# Fitting a minibinder to a Synechocystis protein

The target is the activator of photopigment and puc expression from Synechocystis, possibly a single domain of it: MSLYRLIYSSQGIPNLQPQDLKDILESSQRNNPANGITGLLCYSKPAFLQVLEGECEQVNETYHRIVQDERHHSPQIIECMPIRRRNFEVWSMQAITVNDLSTEQVKTLVLKYSGFTTLRPSAMDPEQCLNFLLDIAKIYELSDNFFLDL

The starting binder has 86 residues and three helices: MSSRYRRFFRRVERILRKIKRLAERFPNDPEALGRLLGVLLIMLSKLAYLKSQTTDPDEIREVKRLYREADRVFKRIFRRYRRVQQ

A model of the two together, with the target as the first chain:
Amino acid sequence: MSLYRLIYSSQGIPNLQPQDLKDILESSQRNNPANGITGLLCYSKPAFLQVLEGECEQVNETYHRIVQDERHHSPQIIECMPIRRRNFEVWSMQAITVNDLSTEQVKTLVLKYSGFTTLRPSAMDPEQCLNFLLDIAKIYELSDNFFLDL
Amino acid sequence: MSSRYRRFFRRVERILRKIKRLAERFPNDPEALGRLLGVLLIMLSKLAYLKSQTTDPDEIREVKRLYREADRVFKRIFRRYRRVQQ
């Protein structure tokens, strides 16, 4: 068995609704574990950035389904390569908005990696994309305070 | 159940109560309702993540309970959000 990592970005459709993101979360939570896919999906309007890890055939099949999804457009593969071990133990979604809902820690990471106040994957090389996703995952895995206090 | 999960569950309950109150105070404000939906999405995402990290049946049961409640609140607020945007 050969593990692969695929990183891609895409653009959410202009009228993407909060329900669409909830549907993506729920379908991915059902399907990715069943297919041995781990990773992280980030959304910062309008950009999606995702890393998928898993067996080569399953990563390919998952990406082909993603390409067909009508809730986004212009998918671009940033990196696809074999890896020796997973960086992500599970698949998760982090709905990250670079607006008043994001913590200052998240806003700092977006600015550090993309050079803008919004996530711009087109301004990032593959290493920056991976490191951004790893840093985001660390925040959400280790912190109980990733919500804004209302 | 671990103390980490217990603290998180109490926080979710507090935030859900605040979301319900805020939705009643600003029932016709699409910006306010949209913010609440965003917080609920983050909450649902974290609950799903925590469910995947545990095999403790008490933790799983509590995550499922809170997920259902957050989902119900999301659906109610989203219906208002759509109406207000028309």
């Amino acid at each position: 068995m050969s593990l692969y990592r695929l990183i891609y970005s895409s653009q959410g459709i202009p009228n993407l609704q909060p329900q669409d993101l909830k549907d993506i979360l729920e379908s991915s939570q059902r399907n990715n574990p069943a297919n041995g896919i781990t990773g992280l999906l980030c959304y910062s309007k309008p950009a999606f950035l995702q890393v998928l890890e898993g067996e080569c055939e399953q990563v390919n099949e998952t990406y082909h389904r993603i390409v067909q999804d009508e809730r986004h457009h212009s998918p671009q593969i940033i990196e696809c390569m074999p890896i020796r071990r997973r960086n992500f133990e599970v698949w998760s979604m982090q709905a990250i908005t670079v607006n008043d809902l994001s913590t200052e820690q998240v806003k700092t990471l977006v600015l550090k990696y993309s050079g803008f106040t919004t996530l711009r994957p087109s301004a990032m090389d593959p290493e920056q994309c991976l490191n951004f996703l790893l840093d985001i995952a660390k925040i959400y895995e280790l912190s109980d305070n990733f919500f804004l206090d209302l | 159940m671990s103390s980490r999960y217990r603290r998180f569950f109490r926080r979710v309950e507090r935030i859900l109560r605040k979301i319900k109150r805020l939705a009643e105070r600003f029932p016709n404000d699409p910006e306010a309702l949209g913010r609440l939906l965003g917080v609920l999405l983050i909450m649902l995402s974290k609950l799903a993540y925590l469910k995947s990290q545990t095999t403790d049946p008490d933790e799983i049961r509590e995550v499922k309970r809170l997920y259902r409640e957050a989902d119900r609140v999301f659906k109610r607020i989203f219906r208002r959000y759509r109406r207000v945007q028309q």

The site spans a target helix carrying Pro18, Lys22 and Gln29, a strand around Ser92, and the C-terminal region from Tyr140 to Leu150. The binder's helix 2 lies across the middle, with helix 1 beside the target's tail and helix 3 beside the target's helix.

All structures and outcomes here are a model's predictions, plausible but untested by experiment. Each variant puts substitutions into the baseline, the best binder so far.

## Helix 1 and the target's tail

What do R4Y, R11K and Y49N do together? Predicted binding is reduced. The binder's Asn49 gains hydrogen bonds to the target's strand, but Tyr4 loses arginine's bond to the backbone of target Glu141, and Lys11 keeps the bond to target Asp144 while giving up Asn145. The losses may outweigh the gain.

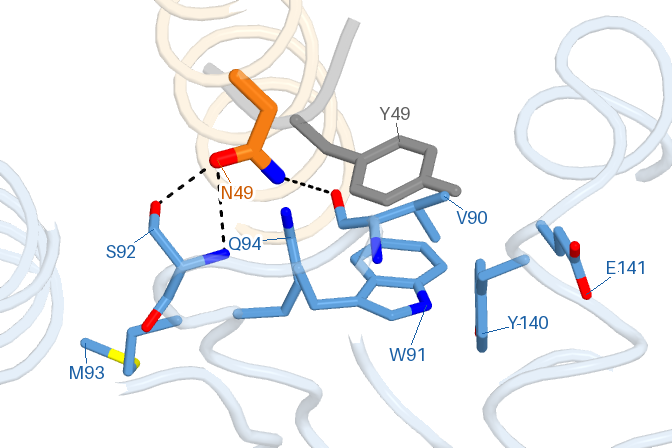
Y49N near target Val90, Trp91 and Ser92, with the old side chain gray, the new one orange and target residues blue. The close-ups each come from a single predicted structure, whose polar contacts are dashed; only those that persist from model to model count as bonds in the text.

How does R11Q fare alongside L41G? The calculation strongly disfavors the pair and cannot place the binder reliably. In the baseline, Leu41 rests against the target's Leu21 and Lys22. Glycine removes that side chain and tends to destabilize helices, a plausible cause, though the Arg11 change may contribute.

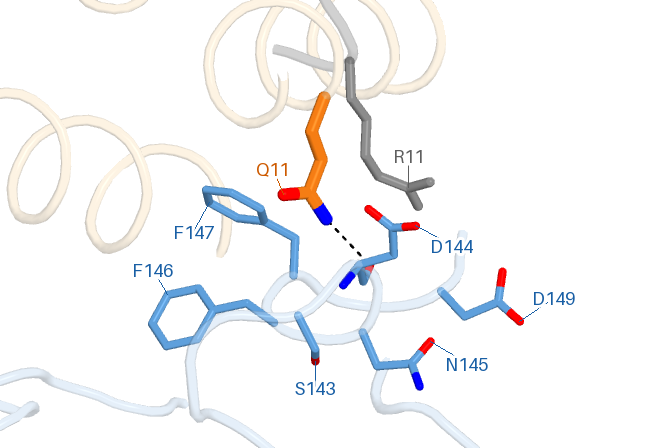
R11Q near target Asp144 and Asn145.

What if R11Q comes with M43E and D71I? Predicted binding falls sharply, again with no dependable pose. The binder's Met43, which lay against target Phe147, becomes charged, and Asp71 can no longer form its salt bridge with target Lys22. Either could be costly.

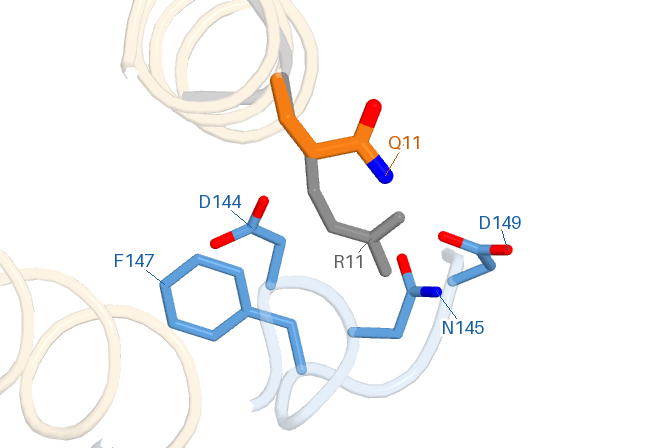
R11Q near target Asp144 and Asn145, with the variant laid onto the earlier design's pose.

## The middle of helix 2

Do F8Y and S45A make a difference? Predicted binding is essentially unchanged, so the baseline stays. The binder's Tyr8 keeps its contact with target Phe146 and adds Asp144. Ala45 trades serine's hydrogen bond to the backbone of target Met93 for nonpolar contact with Leu25, suggesting that this bond is dispensable.

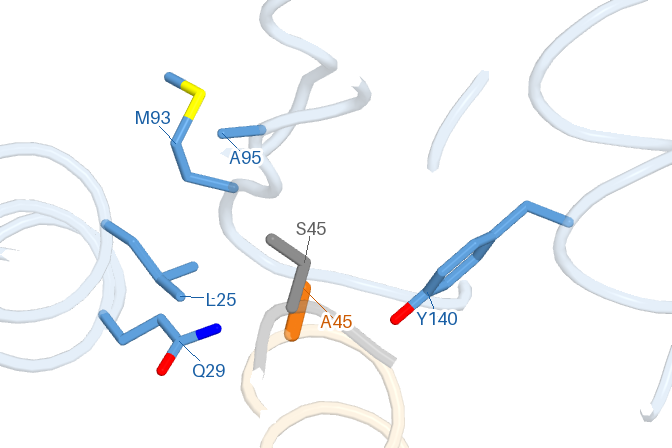
S45A near target Leu25 and Met93.

What happens when R11Q joins I42M? This variant is disfavored by the calculation. The binder's Met42 reaches target Phe147 as well as Phe146, but Gln11 loses Asn145 and Ser45 loses its bond to the target's strand. The extra nonpolar contact apparently fails to compensate.

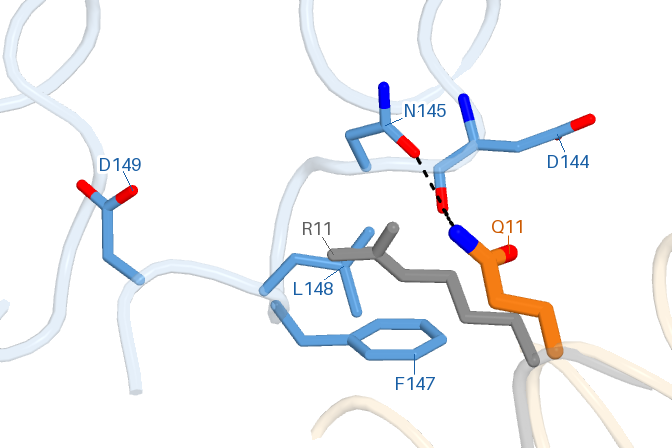
R11Q near target Asp144, Asn145 and Phe147.

And R4K, I42V and F78I? Predicted binding drops. The binder's Lys4 lets go of target Glu141, Val42 still meets Phe146, and Ile78 touches Pro18 where phenylalanine covered Gln17 and Gln19. All three side chains shrink, so the fit may be looser.

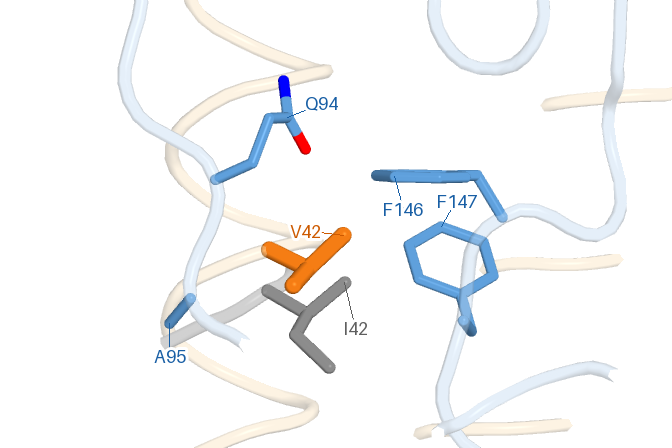
I42V near target Phe146 and Phe147.

Where do R11Q, I42N and K46V lead? Predicted binding holds about level, and the baseline stands. The binder's Gln11 only grazes the tail, while Asn42 leaves target Phe146 and hydrogen-bonds to the backbone of Ala95. Val46 exchanges lysine's hydrogen bonds for nonpolar contact with target Tyr140 and Phe147. Losing Arg11 can evidently be tolerated in some company.

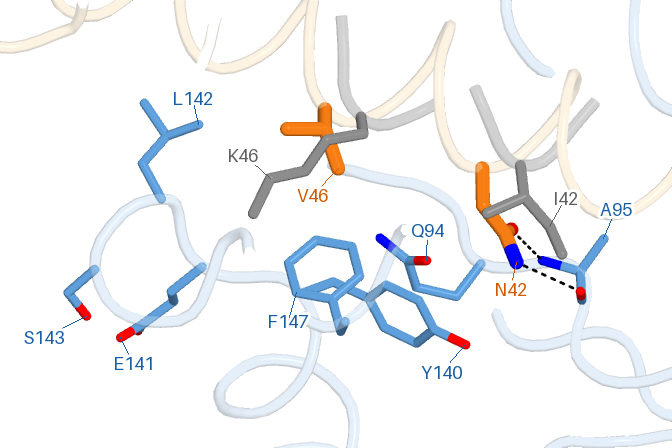
K46V and I42N near target Ala95, Tyr140 and Phe147.

What comes of I42W, Y49R and Y67H? The calculation disfavors them by a wide margin. The binder's Trp42 meets the target's aromatic Tyr140, Phe146 and Phe147, and Arg49 forms a salt bridge with Glu141. However, His67 loses tyrosine's hydrogen bond to target Glu26, and helix 1 sheds contacts at Arg4 and Phe8. Crowding is one possible reading.

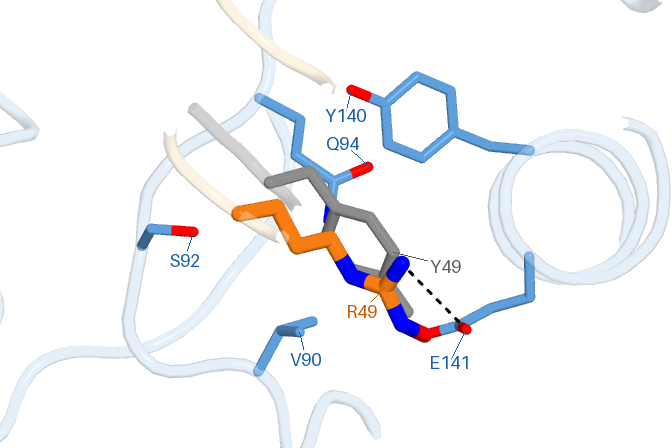
Y49R near target Val90, Tyr140 and Glu141.

## Helix 2 from end to end

How do I15T, I42M and A48F combine? Predicted binding is improved, and this variant becomes the baseline. The binder's Thr15 releases target Phe147, Met42 stays against Phe146, and Phe48 offers Gln29 a broad ring in place of a methyl group. Binder Tyr67 also gains a hydrogen bond to that glutamine. Better coverage of the target's helix may explain the result, though no substitution is isolated.

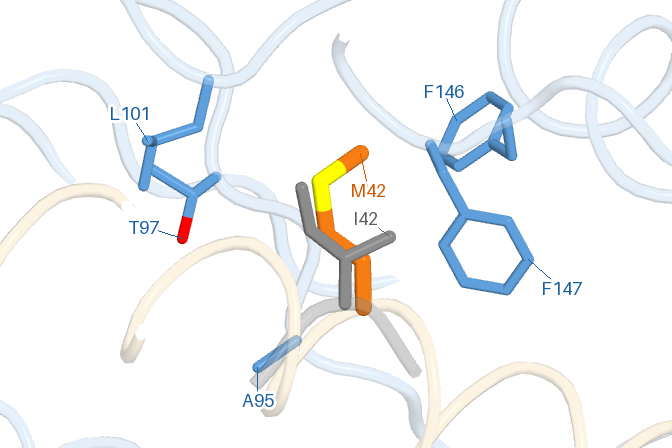
I42M near target Ala95, Phe146 and Phe147.

What about F8W, G34V and F74D? Predicted binding is greatly reduced, and the model settles on no trustworthy arrangement. The binder's Phe74 had covered the target's Pro18, Gln19 and Lys22, a surface that a short, charged aspartate is unlikely to suit. A bulkier Trp8 and a helix-unfriendly Val34 could add to the cost.

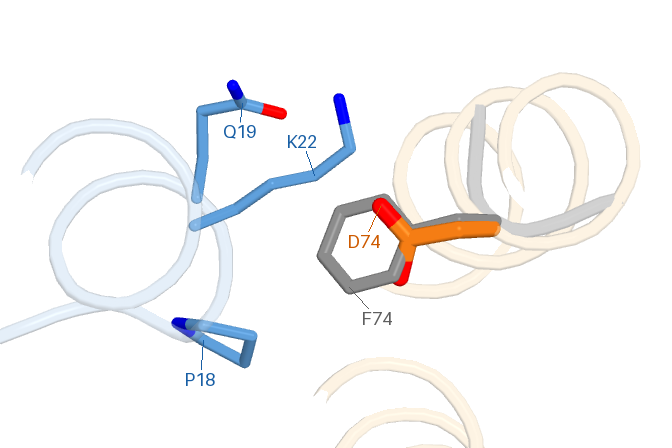
F74D near target Pro18, Gln19 and Lys22, with the variant laid onto the earlier design's pose.

Do L36Y and Y49E shift the balance? The calculation sees little difference, so neither is kept. The binder's Tyr36 meets target Leu150 as leucine did. Glu49 retains target Val90 but loses the similarly charged Glu141. Elsewhere, new nonpolar contacts and lost hydrogen bonds may cancel out.

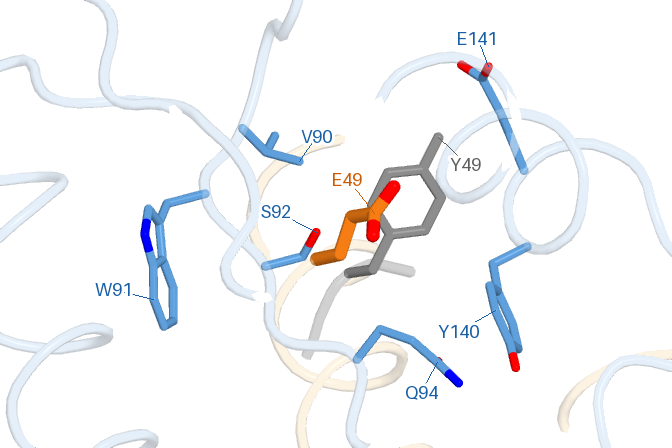
Y49E near target Val90 and Glu141.

What follows from R4K, G34Y and G38M? The calculation favors this variant, which takes over as the baseline. Both binder glycines had only brushed target Leu101. Now Tyr34 leans on target Pro18, and Met38 reaches Pro18 and Leu21, while Lys4 keeps just a faint contact with Glu141. The new side chains probably fill vacant nonpolar space and may steady helix 2.

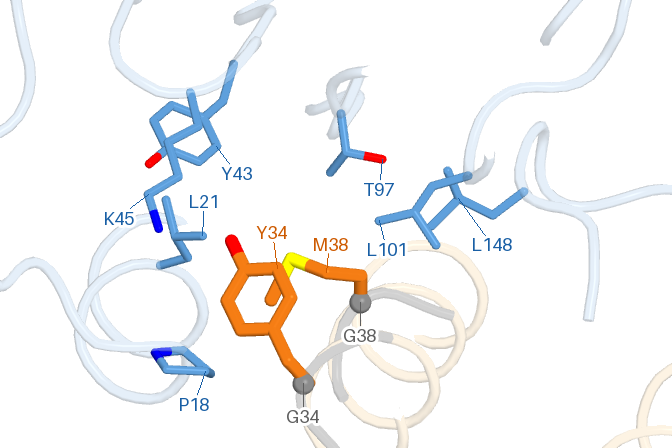
G38M and G34Y near target Pro18, Leu21 and Leu101.

How do F8Y and Y49N perform on this baseline? Predicted binding improves, and both are carried forward. The binder's Tyr8 makes only slight contact with target Phe146. Asn49 gives up target Tyr140 and Glu141 but hydrogen-bonds to Ser92 and the backbone of Trp91, as a small amide can along a strand edge. Y49N appeared earlier in a disfavored variant, so its value may depend on its companions.

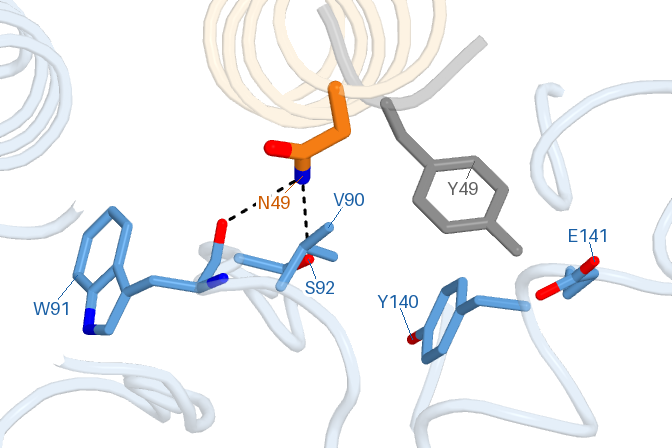
Y49N near target Val90, Trp91 and Ser92.

## The patch around target Leu21 and Gln29

What is the effect of L37F, M38L and M42S? Predicted binding is much reduced. The binder shifts, and although Phe37 stays on target Pro18, Leu38 leaves Pro18 and Leu21 for Tyr43, Thr97 and Asn99. Ser42 hydrogen-bonds along the target's strand but abandons Tyr140 and Phe146. The new bonds seem a poor exchange for the methionines' nonpolar reach.

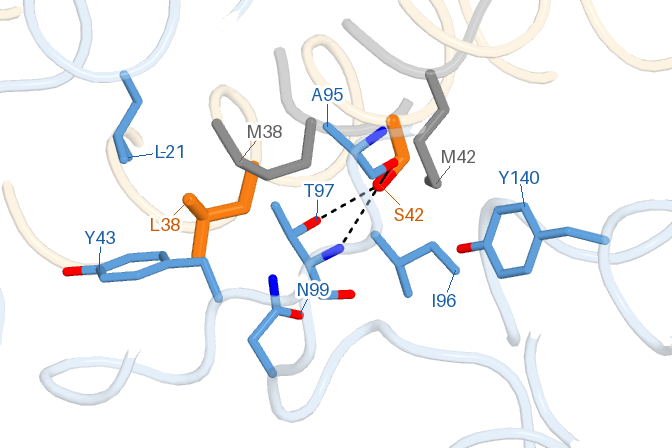
M42S and M38L near target Leu21, Ala95, Thr97 and Tyr140.

Where do L41A, L44A and F48W leave the design? They are heavily disfavored by the calculation. The binder's Leu41 had nestled among target Leu21, Lys22 and Met93, whereas alanine scarcely reaches the surface. Ala44 loses its hold on target Gln29, and Trp48 keeps Gln29 but loses Pro33. Trimming the leucines probably leaves a gap.

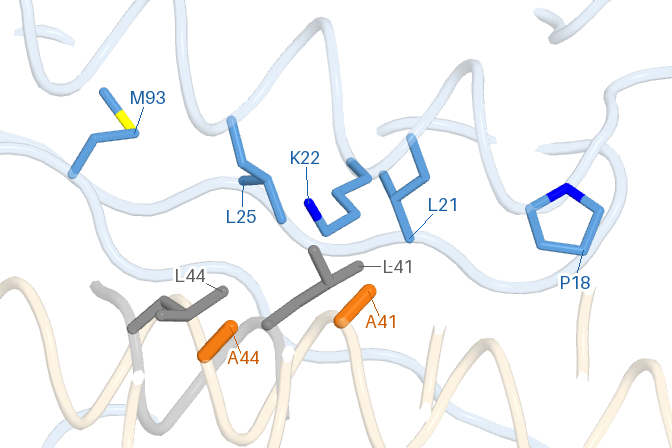
L41A and L44A near target Leu21, Lys22, Leu25 and Met93.

What do L37R, F48L and Y67F bring? Predicted binding suffers a large drop. The binder's Arg37 puts a charge beside target Pro18, and Leu48 meets Leu25 and Gln29 but no longer Pro33. Without a hydroxyl, Phe67 cannot hydrogen-bond to target Gln29. Helix 1 also loses bonds to the tail, so the cost may be spread widely.

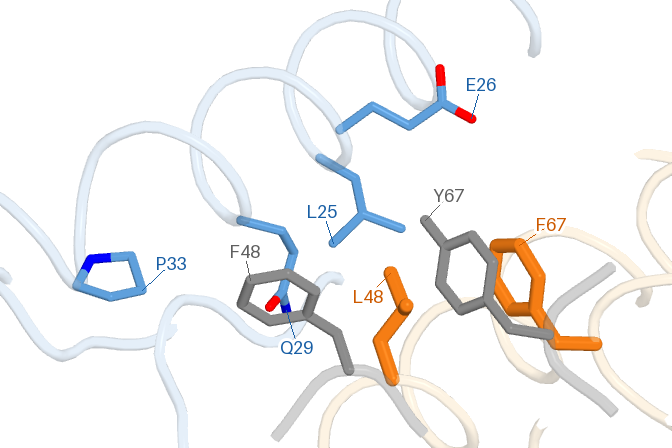
F48L and Y67F near target Leu25, Gln29 and Pro33.

## The whole interface

The best design carries R4K, F8Y, I15T, G34Y, G38M, I42M, A48F and Y49N. Its predicted binding is far better than the starting binder's, and its interface is modelled with confidence.

Its sequence is: MSSKYRRYFRRVERTLRKIKRLAERFPNDPEALYRLLMVLLMMLSKLFNLKSQTTDPDEIREVKRLYREADRVFKRIFRRYRRVQQ

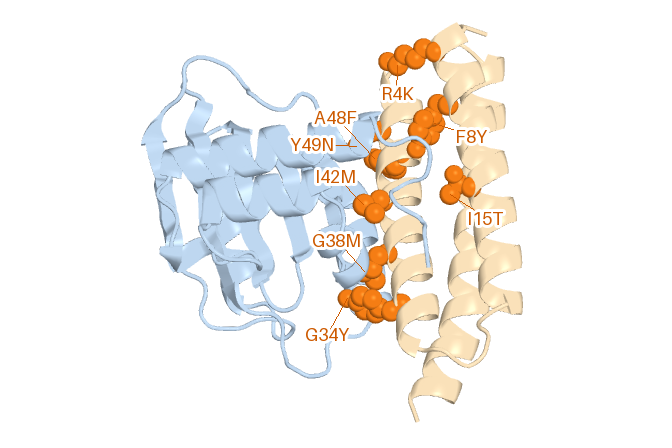
The final complex, with the target pale blue, the binder pale orange and side chains that differ from the start as orange spheres.

What does this target want? Because substitutions came in groups, each preference is an inference. The predictions favor a substantial nonpolar face on the binder's helix 2: Tyr34, Leu37, Met38 and Leu41 over the target's Pro18 and Leu21, a flexible Met42 between its strand and Phe146, and Phe48 against its Gln29 and Pro33. On helix 3, they favor keeping the aromatic Phe74 and Phe78 beside target Pro18 and Gln19.

Polar groups suit the places with a matching partner. The binder's Asn49 bonds to the target's strand, Tyr67 to Gln29 and Arg11 to the backbone near Asp144. Binder Arg35, Lys46 and Asp71 form salt bridges with target Asp100, Glu141 and Lys22, respectively. Binder positions 4 and 15 appear less demanding.

The calculation disfavors variants that shrink the binder's Leu41, remove Tyr67's hydroxyl, or put charge at positions 37, 43 or 74. It also disfavors those with tryptophan at 8, 42 or 48, so the predictions point to filling the nonpolar patch closely rather than simply adding bulk.